Researcher: The target is an MPN domain-containing protein from Gammaproteobacteria: MAFTSTQAARDWLKLKMAGLEREEFIVLYLNQQNQLIAHETLFTGTINSTEVHPREVVKRALYFNAAAVIIAHNHPSGDPTPSQADKTITLRLMQALALVDIHLLDHLVVGGMEIVSFAERGWL

The starting nanobody, numbered sequentially, is: QVQLVESGGGLVQAEGSLRLSCLVSGDGFIGNLLGWYRQAPGKQREFVARILTDRFIDYADSVRGRFTISKDNSKKTLYLQMGSLQPEDTAVYYCRLLAEDIYWGQGTQVTVSS

Modelled complex:
Amino acid sequence: MAFTSTQAARDWLKLKMAGLEREEFIVLYLNQQNQLIAHETLFTGTINSTEVHPREVVKRALYFNAAAVIIAHNHPSGDPTPSQADKTITLRLMQALALVDIHLLDHLVVGGMEIVSFAERGWL
Amino acid sequence: QVQLVESGGGLVQAEGSLRLSCLVSGDGFIGNLLGWYRQAPGKQREFVARILTDRFIDYADSVRGRFTISKDNSKKTLYLQMGSLQPEDTAVYYCRLLAEDIYWGQGTQVTVSS
Repeated sequence: MAFTSTQAARDWLKLKMAGLEREEFIVLYLNQQNQLIAHETLFTGTINSTEVHPREVVKRALYFNAAAVIIAHNHPSGDPTPSQADKTITLRLMQALALVDIHLLDHLVVGGMEIVSFAERGWL
Repeated sequence: QVQLVESGGGLVQAEGSLRLSCLVSGDGFIGNLLGWYRQAPGKQREFVARILTDRFIDYADSVRGRFTISKDNSKKTLYLQMGSLQPEDTAVYYCRLLAEDIYWGQGTQVTVSS
């Protein structure tokens, strides 16, 4: 699947994640034109700093030669409001990826058919 | 306490230039993500530019090539050099610091007349 806009990524994520019964953490790997070149579910279960490992995200992003990434996870409750843990891991990931010249463009939290964007809210 | 104070806004003619400044008092300027957002009347606040380091800078597509974000660590000041201004750039511009928490300035009005 190729994305050329943030809205296309959001629509795809709503369809993929809206009905999930557990938390999944997905990374979208993008080229320099922000087109999707790959995606992976990297972690499942409770999403926090002990479960999400920046070294794994960096390793996979380098494997795909990504210029940028979008990260996403779902809240099975249907409430897309990010937790403090979500905010903490996002900053950690952004800084880790920045060291290898990969831009974390956004973190999208899917709750039901709603999405909260970190970038839109100024959290990224 | 962290405070952000924007300055440099004003009225300018189309194709003109302005330089916005944001002085950050308190902790958190160095090593954290700084940025500019703007809000036009009746619209949602939108991203303009952000900087983590001299080598980590992002721009919104609508301002790329016309605006330049920079910072001075010794003065704890974030800058936005705005060139080739158009009426659609009219908005309140907000400085943002993202650390463990998010901090916003009160905003500075930029008005571009045709």

Modeller: All structures and binding changes here are computed predictions, not measurements.

Researcher: Classify the effect of R50->F in the binder's CDR2 on affinity: enhancing, neutral, or detrimental?

Modeller: Strongly detrimental, by prediction. R50 hydrogen-bonds to the backbone of target L104 and L124 and rests against L124. Phenylalanine cannot make those bonds, which may explain why no reliable binding arrangement emerges.

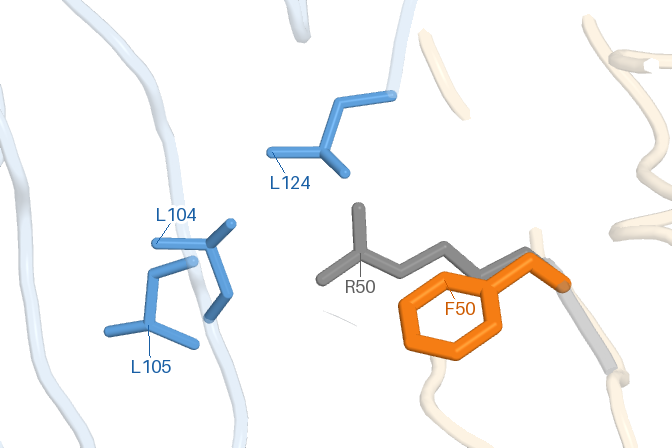
R50->F overlaid on the earlier pose near target L104, L105 and L124, with the old side chain gray, the new orange and the target blue. The close-ups each come from a single predicted structure, whose polar contacts are dashed; the text follows the consensus of the predictions, so the two can differ.

Researcher: Is binding better after L98->Q in CDR3, or not?

Modeller: Not. It's predicted to be far worse. Binder L98 nestles against target L91, W123 and L124, a hydrophobic patch that probably suits a polar amide poorly. The variant cannot be placed with confidence.

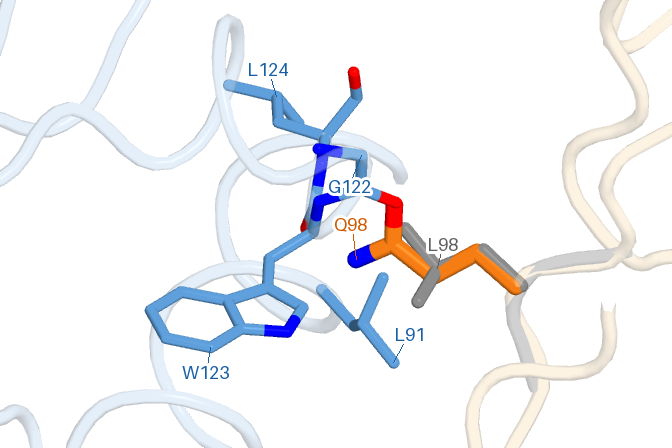
L98->Q overlaid on the earlier pose, beside target L91, W123 and L124.

Researcher: Indicate whether G31->N in CDR1 raises, lowers, or preserves binding.

Modeller: Preserves it, in the model. Both residues only graze target Q95, though binder D58 stops resting against target H103. The starting design remains our template, the best so far.

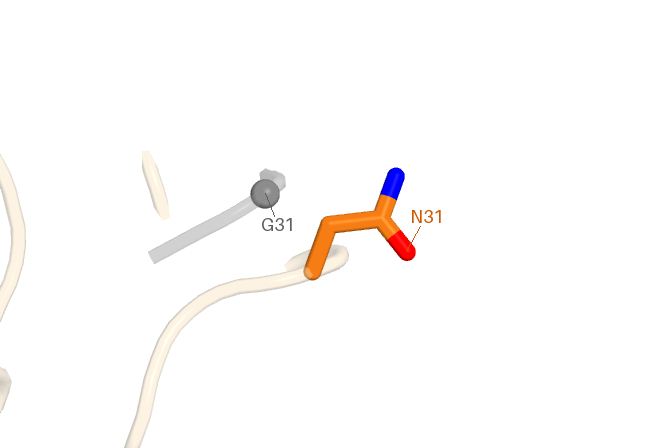
G31->N, with no target residue close enough to draw.

Researcher: What is the expected outcome of F56->Y in CDR2 with L98->Y?

Modeller: Probably greatly diminished binding. Binder F56 lies against target M94, A98 and H103, while L98 meets the hydrophobic patch. With both tyrosines the placement becomes uncertain, and this step alone cannot separate their effects.

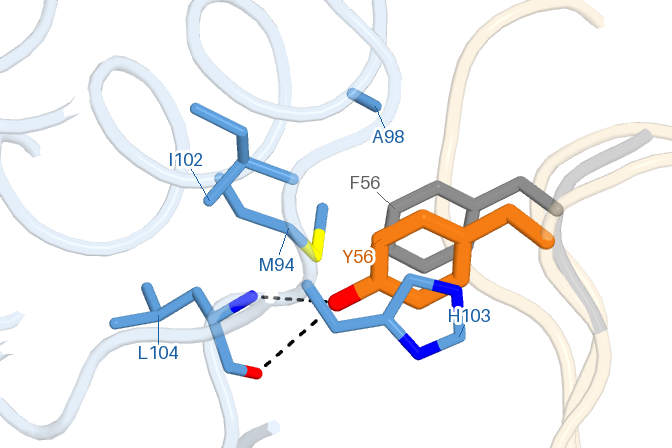
F56->Y among target M94, A98, H103 and L104.

Researcher: Should I expect R96->Y with E100->Q, both in CDR3, to boost binding?

Modeller: No, expect a steep decline. Binder R96 hydrogen-bonds to the backbone of target G122 and L124, whereas E100 has no lasting contact. The variant finds no dependable fit. I suspect the arginine's loss, though the mutations come together.

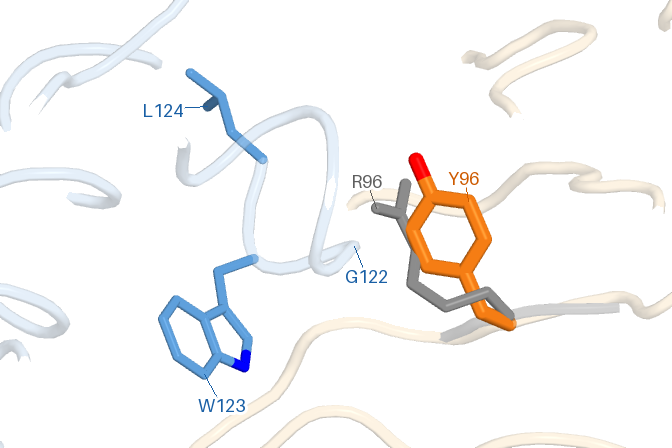
R96->Y overlaid on the earlier pose, beside target G122, W123 and L124.

Researcher: Classify E100->Q with I102->T in CDR3: enhancing, neutral, or detrimental?

Modeller: Highly detrimental to predicted affinity. Binder I102 leans on target G122 and W123, and the smaller, more polar threonine may cover them poorly. The modelled complex is unreliable, however, and neither mutation is isolated.

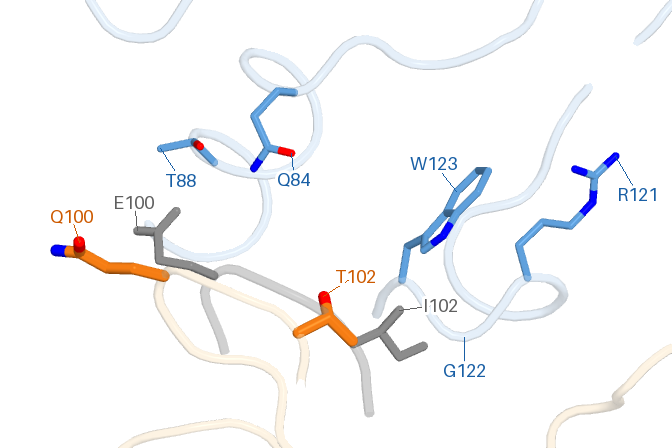
I102->T and E100->Q, with target Q84, T88, G122 and W123.

Researcher: Is binding better after L52->F in CDR2, or not?

Modeller: Better, yes, in the prediction. Leucine touches target M94, while the larger ring also reaches A98, plausibly covering more of that helix. Binder F56 trades target M94 for D101, and binder D58 loses its packing against target H103. This becomes the template.

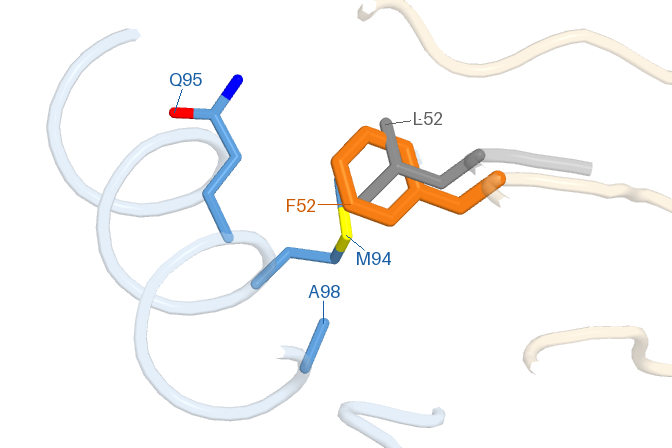
L52->F beside target M94, Q95 and A98.

Researcher: Indicate whether F56->M with R96->T raises, lowers, or preserves binding.

Modeller: Lowers it sharply, as modelled. The binder gives up a ring lying against target A98, D101, I102 and H103, plus the arginine bonded to target G122 and L124. Either loss could explain why no convincing complex forms.

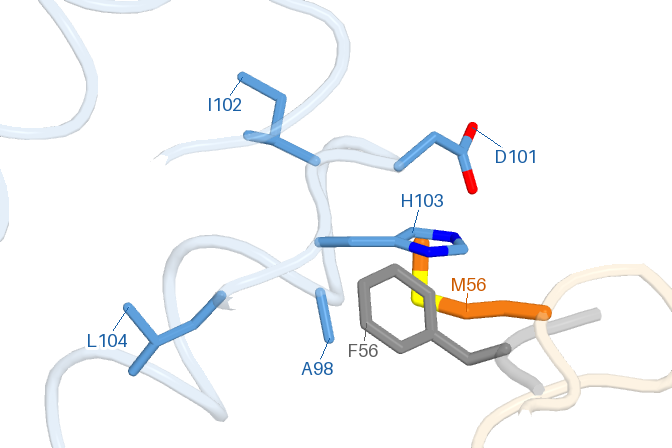
F56->M near target A98, D101, I102 and H103.

Researcher: What is the expected outcome of F52->L with F56->Y?

Modeller: Probably much improved binding, making this the template. The restored L52 keeps target M94 but releases A98. Y56 lies against target A98 and H103 and gains a hydrogen bond to the L104 backbone, presumably through its hydroxyl. The backbone of binder G31 also bonds to target Q95.

Only F56->Y now differs from the start, so it accounts for the large predicted gain over that design. That also points to L98->Y as the harmful mutation in the earlier tyrosine pair, perhaps through excess bulk or polarity.

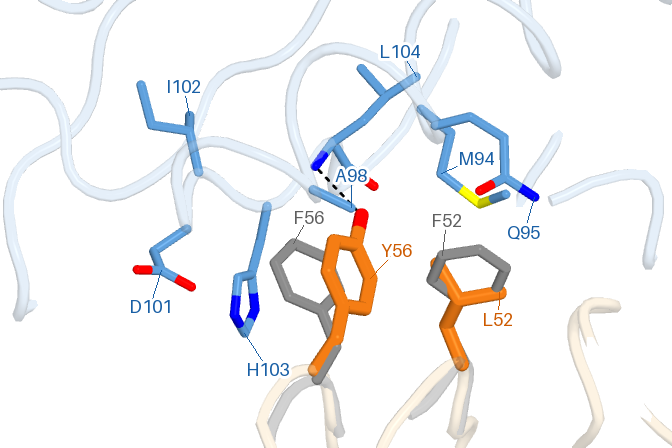
F56->Y and F52->L, with target M94, A98, H103 and L104.

Researcher: Should I expect R50->N with D58->R in CDR2 to boost binding?

Modeller: No, expect a large decline. In this template, R50 bonds to the backbone of target L104, L105 and L124, while the shorter asparagine scarcely reaches L124. R58 meets target L105 but lacks the aspartate's hydrogen bond to H103. A nearby arginine apparently cannot replace those interactions.

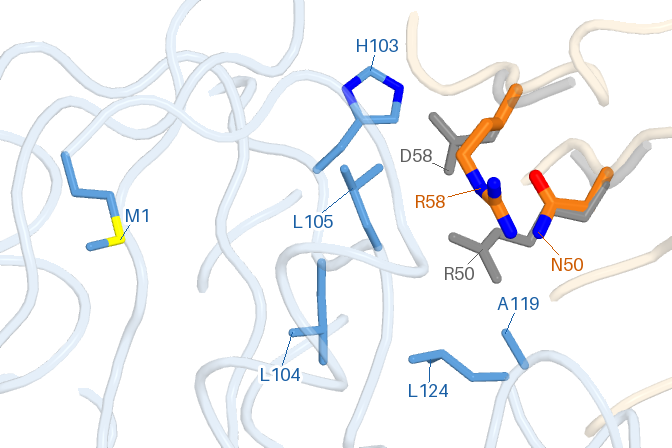
R50->N and D58->R, with target H103, L104, L105 and L124.

Researcher: Classify R55->K with Y59->L in CDR2: enhancing, neutral, or detrimental?

Modeller: Neutral, by prediction, so the template stays. Binder R55 forms a salt bridge with target D101, whereas lysine only brushes H103. Neither residue at binder position 59 holds a contact. The bridge may contribute little.

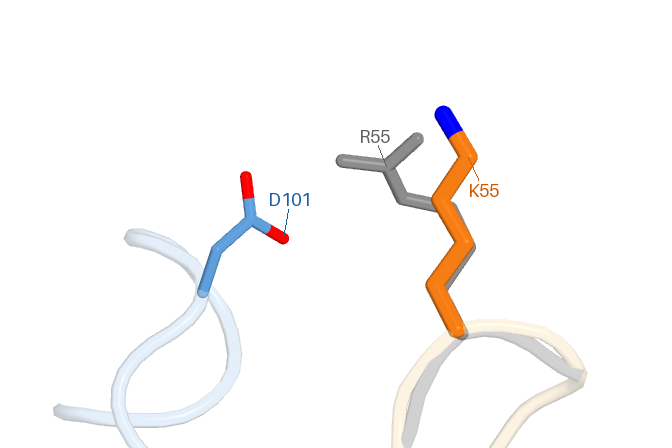
R55->K beside target D101.

Researcher: Is binding better after R96->L alone, or not?

Modeller: Not. It's computed to be much worse. Leucine's side chain cannot donate hydrogen bonds to the backbone of target G122 and L124, and the binder's position becomes uncertain. This isolates R96 as important, probably for those bonds.

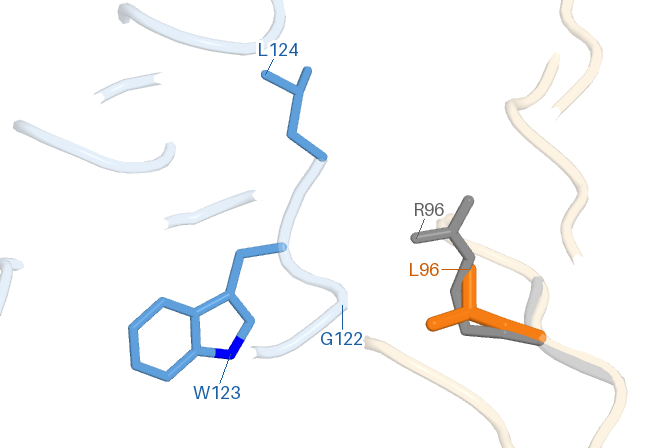
R96->L overlaid on the earlier pose, near target G122, W123 and L124.

Researcher: Indicate whether D58->S with Y59->M raises, lowers, or preserves binding.

Modeller: Lowers it, the model predicts. Binder D58 touches and hydrogen-bonds to target H103, which serine hardly reaches. Binder R50 also loses its packing against target L105 and its bond to L124. Position 59 still makes no lasting contact, so the serine is the likelier cause, perhaps because aspartate helps orient R50.

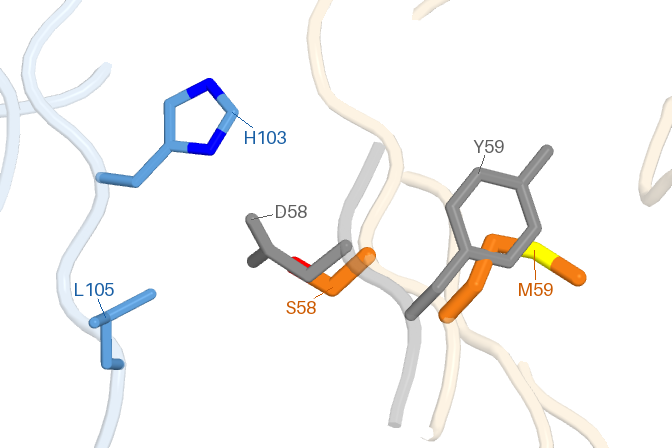
D58->S and Y59->M, near target H103 and L105.

Researcher: What is the expected outcome of R55->L with Y59->F?

Modeller: Probably unchanged binding, and neither mutation is kept. Leucine drops the salt bridge to target D101 and merely skims H103, while binder position 59 stays unengaged. Even the positive charge seems dispensable, possibly because water competes well for this bridge.

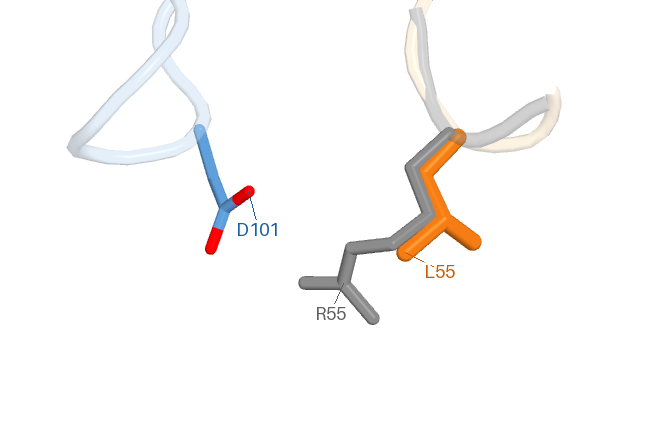
R55->L beside target D101.

Researcher: Should I expect R50->Y to boost binding?

Modeller: No, expect a severe drop. Tyrosine replaces arginine's backbone bonds with glancing contacts to target H103, L104 and L124. Hydrogen bonds from binder Y37 to target G122 and binder D58 to target H103 also vanish. A hydroxyl on a rigid ring seems a poor substitute for arginine's spread of donors.

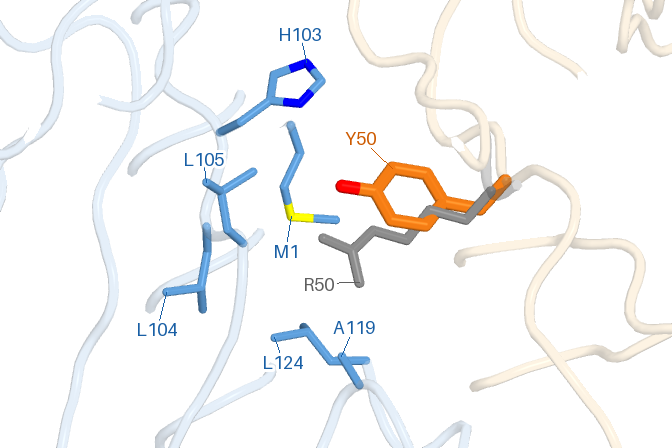
R50->Y among target H103, L104, L105 and L124.

Researcher: Classify R50->V: enhancing, neutral, or detrimental?

Modeller: Very detrimental, in the prediction. Short, nonpolar valine cannot bond to the backbone of target L104, L105 or L124, and no trustworthy arrangement appears. Every replacement tried here suggests a need for arginine's reach, charge and hydrogen bonding.

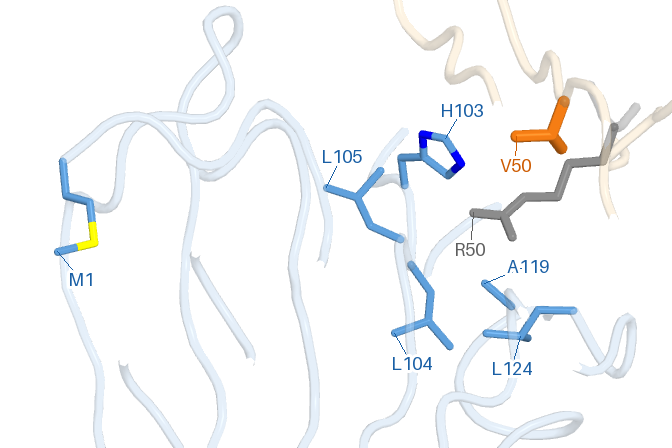
R50->V near target L104, L105 and L124.

Researcher: Is binding better after L52->F with L98->Q, or not?

Modeller: Not. Expect it to be far worse. The template's leucines meet target M94 and the L91, W123 and L124 patch, respectively, but the variant has no clear placement. Earlier, F52 alone helps and Q98 alone hurts badly, so glutamine is the probable cause.

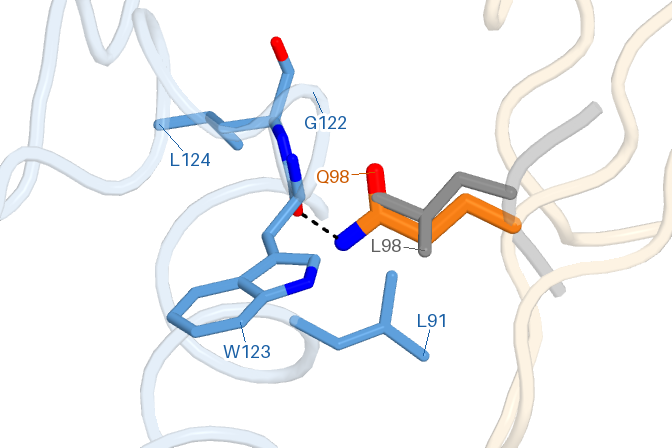
L98->Q beside target L91, W123 and L124.

Researcher: Indicate whether Y56->V with I57->Y in CDR2 raises, lowers, or preserves binding.

Modeller: Lowers it greatly, by prediction. V56 loses touch with the target. Where I57 only brushes target H103, Y57 lies against M94, A98 and H103, and bonds to H103 and the L104 backbone.

The binder shifts, gaining contacts with target Q84, Q95 and W123. However, binder L33 leaves target L124, and binder Y37 loses its bonds to the backbone of target A119 and G122. Moving the tyrosine seems to recover local contacts at the expense of the wider fit.

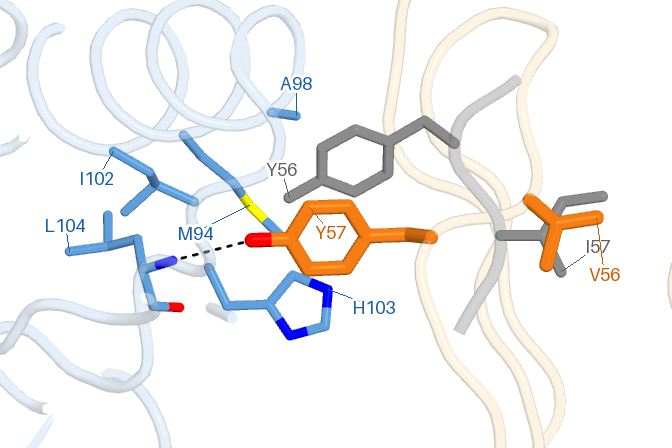
I57->Y and Y56->V near target M94, A98, H103 and L104, with the old binder overlaid on the new pose.

Researcher: Which design comes out best overall?

Modeller: The starting nanobody with only F56->Y, predicted to bind far better through a confidently modelled interface: QVQLVESGGGLVQAEGSLRLSCLVSGDGFIGNLLGWYRQAPGKQREFVARILTDRYIDYADSVRGRFTISKDNSKKTLYLQMGSLQPEDTAVYYCRLLAEDIYWGQGTQVTVSS

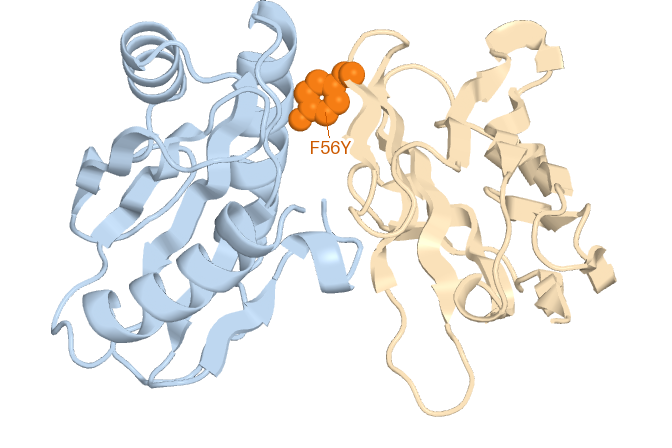
The final complex, with the target pale blue, the binder pale orange and the F56->Y side chain as orange spheres.

Researcher: What does this target want from a binder?

Modeller: The predictions favor hydrogen bonds to its loop backbone, flanked by hydrophobic contact. That means arginine at binder position 50 for target L104, L105 and L124, arginine at 96 for target G122 and L124, and tyrosine at 56 for target L104. They also favor leucine at 98 against target L91, W123 and L124.

Paired mutations suggest keeping binder D58 and I102. Binder position 52 accepts leucine or, alongside F56, phenylalanine, while 31, 55 and 59 tolerate the changes tried. Binder L33, Y37 and W104 make contacts but remain untested.

Avoid replacing R50 or R96, putting polar or bulky residues at 98, or moving the tyrosine from 56 to 57.